# Minibinder design against dTDP-4-dehydrorhamnose 3,5-epimerase

A phenylalanine in a glycine-rich surface loop marks this site on bacterial dTDP-4-dehydrorhamnose 3,5-epimerase. Around it lie further loops, a short stretch of strand and a helix near the C-terminus. The binder is a helical miniprotein of 78 residues. All structures are computed, and every gain, loss or tie in binding is a prediction rather than a measurement.

Target sequence: MKIIEELLPGCLLMEPQIFTDHRGEFVKTFHDDTMHSLGVDFNLHEEFYSVSHKNVLRGMHFQSEPHAHAKIVYCLTGAVMDVLLDLRSGQYFGKTRSATLSGSNKRILYIPPGIAHGFLSLQDHSLMMYKTDVHHVPAADCGIRWDSFGFDWGISQPLLSERDMAHPTLSQFASAGF

Starting binder sequence: RKLSKEELEEMIENIEAQLVEFMANFMKAQMKIADGSSSDEEEDRGMKQYLKNNPGNLEEMKKLLEILREKLEERKKQ

Structure prediction before any mutation:
């Protein structure tokens, strides 16, 4: 496991160790001592996955204080454009960064608390894995509208859930929260 | 929580920089389409999609900046 890039402060894009032989490949996606040596102290509480068709957009999601969580995300098959929106106050508020996560590149993204997360599925049957270090708390499960923070997704009409279409805009979040 | 004057100033500075970059990219895409100088039909299609996707984003960024500036002025009165 090695860090490829720090996309935003504490947001780590990582590459796992990959072992390949005549049977295929073996990928260790999580090892607590290795993660700790990279400065990630992750106490797993929930793990789940989604499968998305091409042009499905999920996000932007975060869990509000005092239930803020970190996430570890990666794509097992297919490909997504994974997008981070910094909601932490100060010089990074409103900054976005993105990375391609795919079955072929095997990249893993660590996302600290205070970051809104979403993705656009680039292929049919894109399988995204999620690990979180705080249980889901429905009352704290919040979002920012996908088209409200200056990020170019490269498409005009992604497929979203009703919930994800109804999130406040970033300006509404700032107006109410500050 | 209410943000400090310094935090608001930093946020405004960052959003201003992002807006300038966004507007520059948007104007560059507009000029390429108007000039008709693209020699690649796929590149031209990509630029037209960029312009279609981004007009609402500019307006939202301007709204955000206005809100942060208003909050900064409120903090200056304290």
């Amino acid at each position: 496991m090695k860090i490829i890039e720090e996309l935003l402060p504490g947001c780590l894009l990582m590459e796992p160790q990959i072992f390949t032989d005549h049977r295929g490949e073996f990928v260790k996606t999580f090892h607590d001592d290795t993660m700790h040596s990279l400065g990630v102290d992750f106490n797993l509480h929930e793990e789940f996955y989604s499968v998305s068709h091409k042009n499905v957009l999920r996000g932007m999601h975060f869990q509000s204080e005092p239930h803020a969580h970190a996430k570890i995300v990666y794509c097992l098959t297919g490909a997504v454009m994974d997008v981070l929106l910094d909601l932490r106050s100060g010089q990074y508020f409103g900054k976005t960064r993105s990375a391609t996560l795919s079955g072929s590149n095997k990249r893993i993204l660590y996302i600290p608390p205070g970051i809104a997360h979403g993705f656009l599925s680039l292929q049919d049957h894109s399988l995204m894995m999620y690990k979180t270090d705080v249980h889901h708390v429905p009352a704290a499960d919040c979002g920012i509208r996908w088209d409200s923070f200056g990020f170019d997704w490269g498409i005009s009409q992604p497929l979203l859930s009703e919930r994800d279409m109804a999130h406040p805009t970033l300006s509404q979040f700032a107006s109410a929260g500050f | 929580r209410k943000l400090s004057k310094e935090e608001l100033e930093e946020m405004i500075e960052n959003i201003e920089a992002q807006l300038v970059e966004f507007m520059a990219n948007f104007m560059k895409a507009q000029m390429k389409i108007a000039d008709g100088s693209s020699s690649d039909e796929e590149e031209d299609r990509g630029m037209k999609q960029y312009l279609k996707n981004n007009p609402g984003n500019l307006e939202e960024m301007k709204k955000l900046l206005e809100i942060l500036r208003e909050k900064l002025e409120e903090r200056k009165k304290q």

Each design makes one replacement in the best binder so far and is compared with it. The residues it contacts belong to the target.

Design 1. Ile15→Asp alters a helix 1 residue that only grazes the target's Phe93 and Gly94. Predicted affinity falls sharply, and the binder cannot be placed reliably. A carboxylate beside an aromatic ring probably loses water without finding a polar partner.

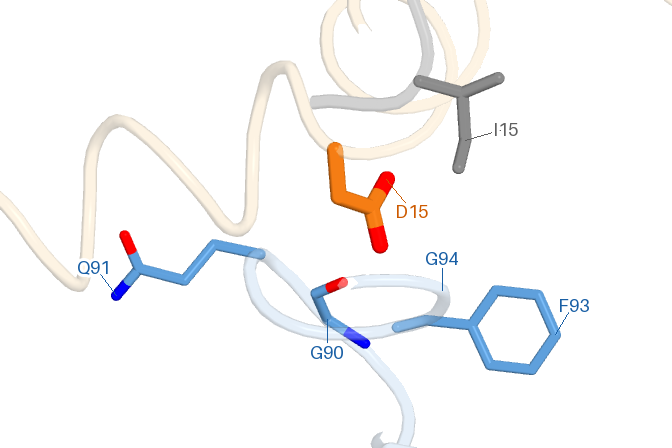
Ile15→Asp overlaid on the earlier pose near Phe93 and Gly94, with the old side chain gray, the new one orange and target residues blue. These views use one predicted model apiece and draw its polar contacts as dashes; a bond that most other predictions lack is treated as absent in the text.

Design 2. Glu60→Phe replaces a helix 3 residue that rests against the target's Ser148 and Thr169 and hydrogen-bonds to Ser171. The result is a large predicted loss. No dependable binding mode emerges, perhaps because a bulky ring cannot supply the hydrogen bonding that these hydroxyl-bearing residues favor.

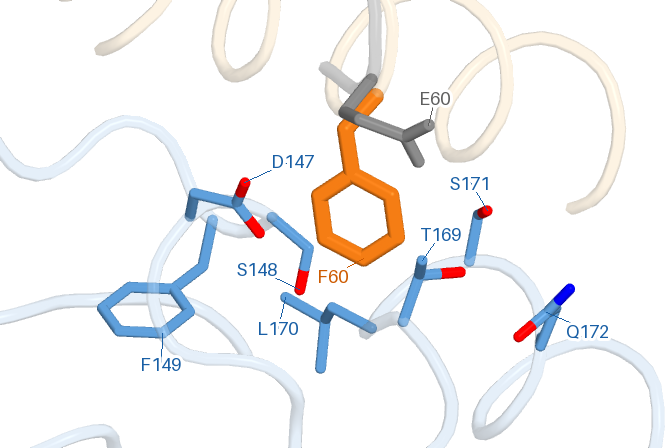
Glu60→Phe overlaid on the earlier pose, with target Ser148, Thr169 and Ser171.

Design 3. Gln18→Asn shortens a helix 1 amide that bonds to the target's Gly94 backbone and lies against Lys95. Predicted affinity is about the same, and the starting design is kept. Asn18 only brushes Gly94, suggesting that the glutamine's contacts add little in this setting.

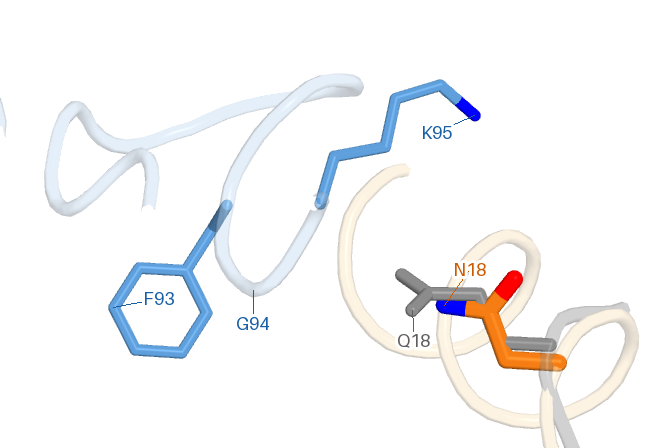
Gln18→Asn beside target Phe93, Gly94 and Lys95.

Design 4. Asn54→Arg changes a loop residue that touches the target's Asp152. The modelled interface holds level, and the replacement is dropped. Although a salt bridge looks possible, Arg54 makes no lasting target contact and may simply favor the solvent.

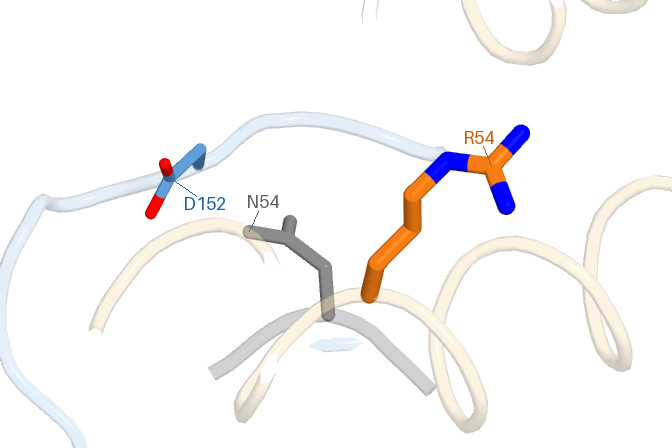
Asn54→Arg near target Asp152.

Design 5. Leu64→Phe enlarges a helix 3 side chain nestled among the target's Phe93, Leu170 and Ser171. The modelled interface deteriorates severely, leaving the binder's position uncertain. Both side chains are hydrophobic, so shape is the likely problem: a rigid ring may not fit where leucine does.

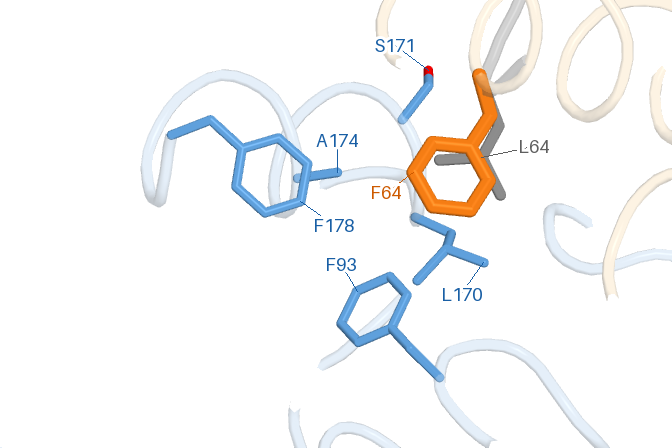
Leu64→Phe among target Phe93, Leu170 and Ser171.

Design 6. Ile67→Pro falls within helix 3, where the isoleucine leans on the target's Ser171 and Ser175. Predicted affinity falls, and there is no trustworthy model of the complex. Proline lacks the backbone NH that a helix needs, so it probably distorts this binding helix as well as removing the isoleucine's packing.

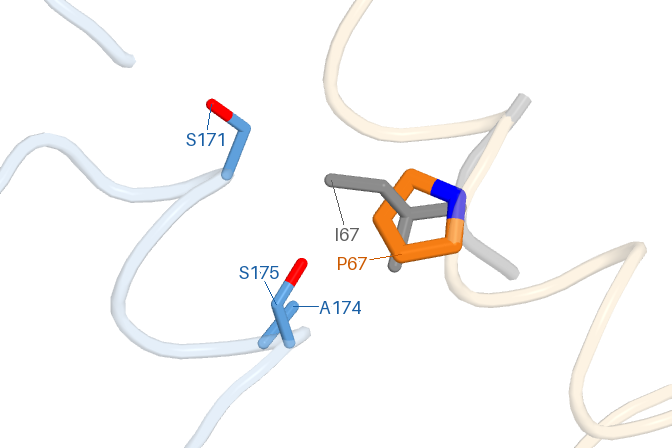
Ile67→Pro facing target Ser171, Ala174 and Ser175.

Design 7. Arg1→Tyr changes the binder's first residue, which hydrogen-bonds to the target's Ser89. There is no clear predicted gain or loss, so the starting design remains the best so far. Tyr1 merely skims Gly177. A bond from a presumably mobile chain end seems to be worth little.

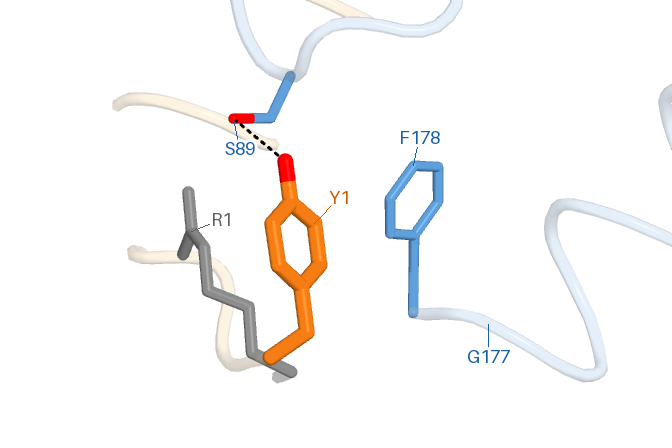
Arg1→Tyr near target Ser89, Gly177 and Phe178.

Design 8. Asn14→Ser shrinks a helix 1 residue that bonds to the backbone of the target's Gln91 and Phe93 and touches Gln91 and Lys95. Predicted affinity rises, making this the best design so far. Ser14 keeps those backbone bonds but leaves Lys95. Elsewhere in the binder, Ile15 now packs against Phe93 and Gln18 bonds to its backbone, while Asn57 loses its bond to the Phe151 backbone. The smaller side chain may let helix 1 settle closer to the target loop.

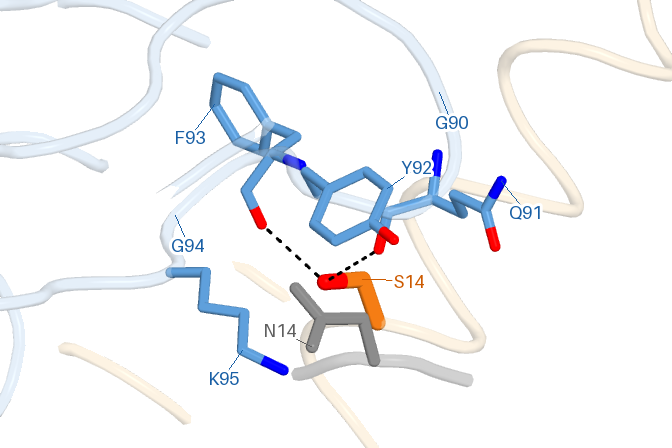
Asn14→Ser against the target segment from Gly90 to Lys95.

Design 9. Asn57→Ser, made with Ser14 in place, shortens a helix 3 residue lying against the target's Gly150. Predicted binding hardly moves, and Asn57 stays. The serine bonds to the Asp147 backbone instead, apparently trading one modest contact for another.

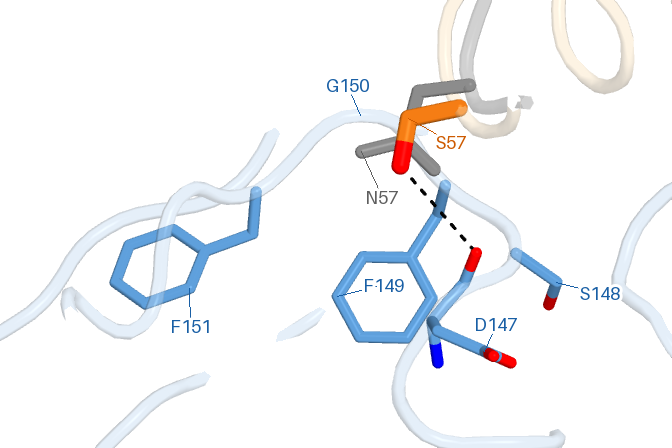
Asn57→Ser beside the target loop from Asp147 to Phe151.

Design 10. Ser4→Thr adds a methyl group to a loop residue with no persistent target contact. The modelled interface is essentially unchanged, and the replacement is not kept. Thr4 also stays clear of the target, which likely explains the tie.

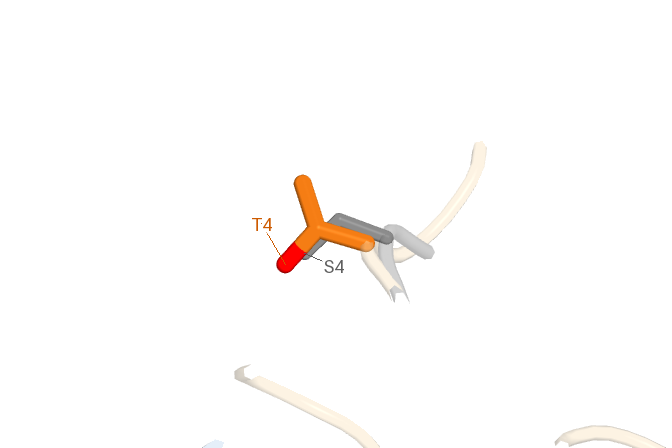
Ser4→Thr, with no target residue close enough to draw.

Design 11. Leu3→Pro alters the N-terminal loop, where the leucine touches the target's Ser89 and Phe178. This brings a predicted gain, and the best design so far now carries Leu3→Pro + Asn14→Ser. Pro3 retains only the Phe178 contact. The binder's Leu68 also reaches Phe178, and its Glu7 now rests against Ser89 instead of hydrogen-bonding to it. Proline may stiffen the loop while still offering the aromatic ring a nonpolar face.

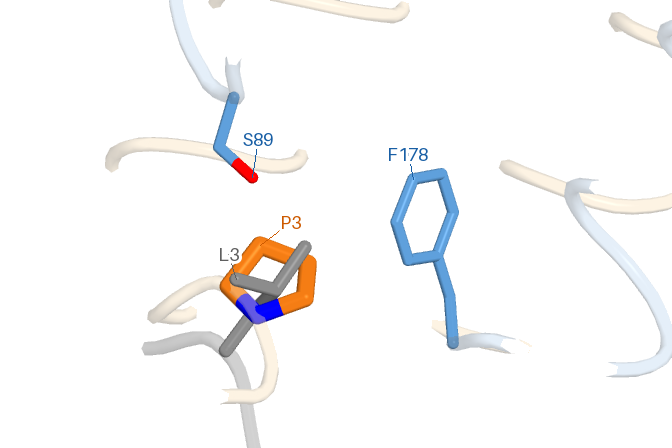
Leu3→Pro beside target Ser89 and Phe178.

Design 12. Glu60→Met replaces a glutamate that now hydrogen-bonds to the target's Thr169 as well as Ser171, and still touches Ser148. Predicted affinity falls steeply, with no reliable placement of the binder. Methionine is flexible and similar in length to glutamate, so the missing carboxylate is a likelier cause than bulk alone.

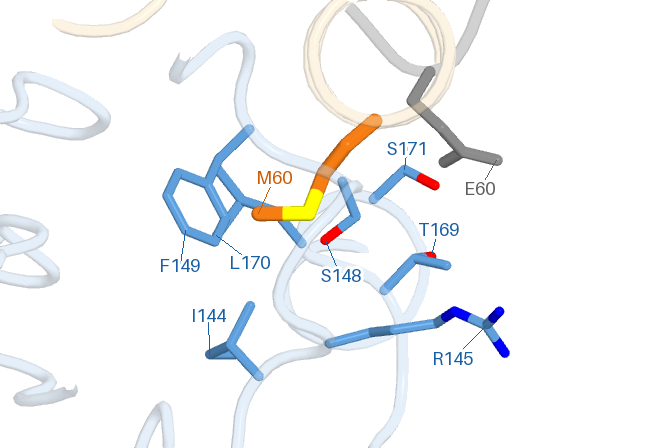
Glu60→Met overlaid on the earlier pose, with target Ser148, Thr169 and Ser171.

Design 13. Glu10→Ser trims a helix 1 residue that lies along the target's Gly90 and Gln91. Predicted affinity stays level, and Glu10 is retained. Serine touches the same residues, though the binder's Asn53 loses contact with Ile155. Neither length nor charge appears essential at position 10.

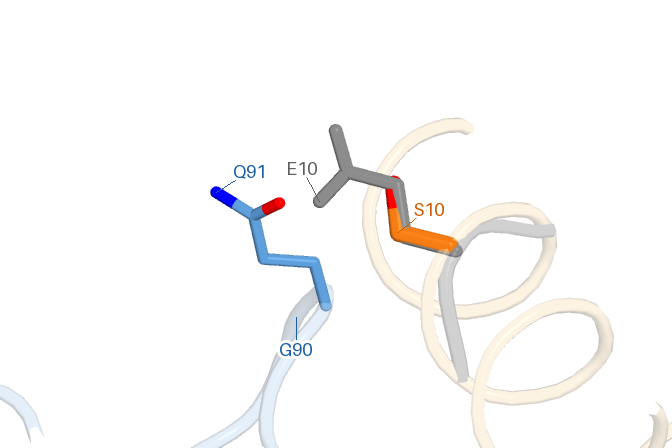
Glu10→Ser next to target Gly90 and Gln91.

Design 14. Phe22→Gly removes a helix 1 ring that makes only glancing contact with the target's Gly150. The prediction is a tie, so the best design so far stands. Gly22 has no regular target partner, and the binder's Asn53 loses its hold on Ile155 and the Ser156 backbone. This edge of the interface seems to contribute little.

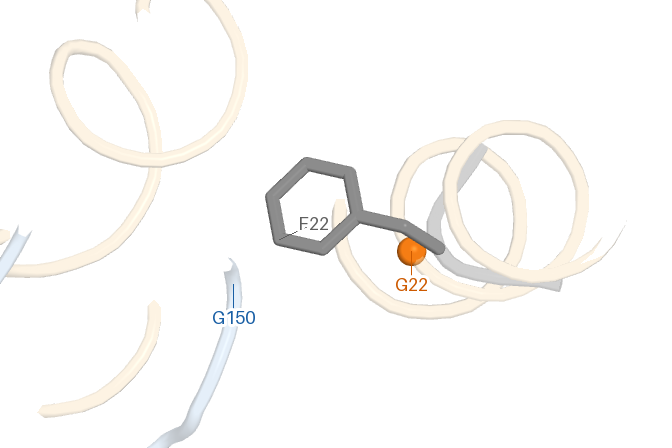
Phe22→Gly near target Gly150.

Design 15. Gln18→Asn returns, now alongside Pro3 and Ser14, with the glutamine again bonding to the target's Gly94 backbone and touching Lys95. The modelled interface improves, and this becomes the best design so far. Asn18 keeps the Gly94 bond and also hydrogen-bonds to Lys95. The binder's Ser14 backbone gains a bond to Lys95, while its Met61 leaves Phe149. The same replacement was neutral in design 3, so the intervening changes may have brought the shorter amide within reach of its partners.

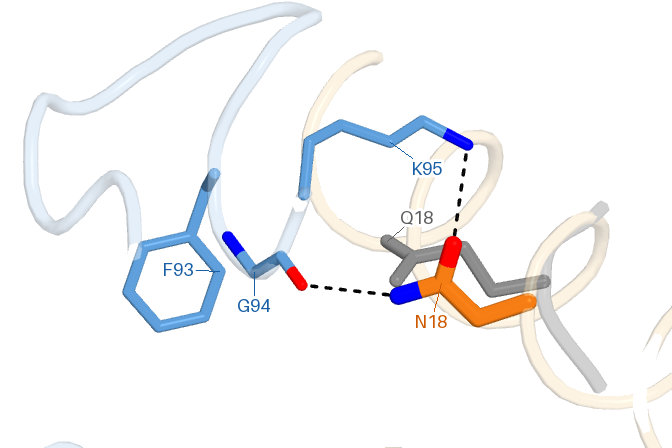
Gln18→Asn with target Phe93, Gly94 and Lys95.

Design 16. Glu60→Tyr puts a phenol in place of the carboxylate that bonds to the target's Thr169 and Ser171 and lies against Ser148. A large predicted loss follows, and the binding mode becomes uncertain. Tyrosine can hydrogen-bond, but its hydroxyl sits at the end of a large ring. Like phenylalanine and methionine, it probably cannot reproduce the glutamate's bonds.

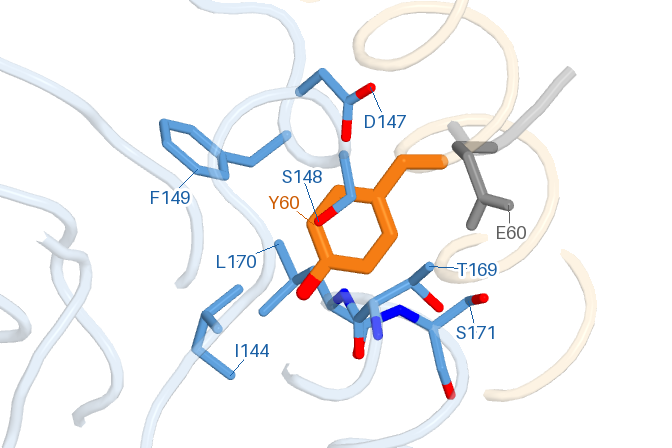
Glu60→Tyr overlaid on the earlier pose, with target Ser148, Thr169 and Ser171.

Design 17. Lys77→Ala changes a residue near the end of helix 3 that has no stable contact with the target. Predicted affinity is effectively unchanged, and Lys77 is kept. Ala77 is likewise out of contact, consistent with a position outside the interface.

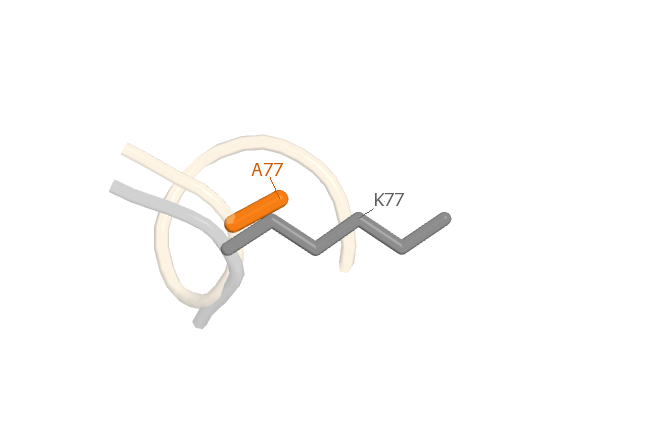
Lys77→Ala, with no target residue near enough to show.

The best design overall is design 15, which carries Leu3→Pro + Asn14→Ser + Gln18→Asn. It shows a large predicted gain over the start, and its interface is modelled with confidence.

Final binder sequence: RKPSKEELEEMIESIEANLVEFMANFMKAQMKIADGSSSDEEEDRGMKQYLKNNPGNLEEMKKLLEILREKLEERKKQ

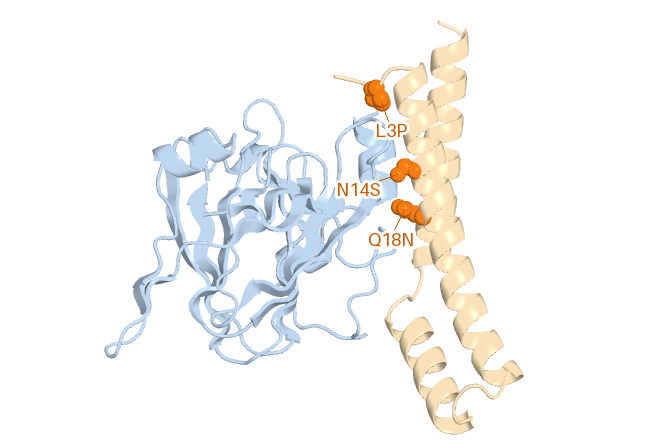
The final complex, with the target pale blue, the binder pale orange and the side chains that differ from the start shown as orange spheres.

The predictions favor a binder that surrounds the target's Phe93 with nonpolar, aliphatic side chains. In the final model these are Met11, Ile15, Leu64 and Leu68, although only positions 15 and 64 were varied. Along the target's Gln91 to Lys95, short polar side chains that bond to the backbone are preferred: serine at binder position 14 and, with Pro3 and Ser14 present, asparagine at 18.

On helix 3, the models favor glutamate at position 60 to bond with the target's Thr169 and Ser171, and isoleucine at 67 against the target helix. The target's terminal Phe178 is covered by the binder's Pro3, Met11 and Lys71, with proline preferred over leucine in that loop. Binder positions 1, 4, 10, 22, 54, 57 and 77 tolerate the replacements tried, without predicted benefit. The changes to avoid, by these predictions, are an acid at 15, an aromatic ring at 64, nonpolar or aromatic side chains at 60, and proline at 67 within the binding helix.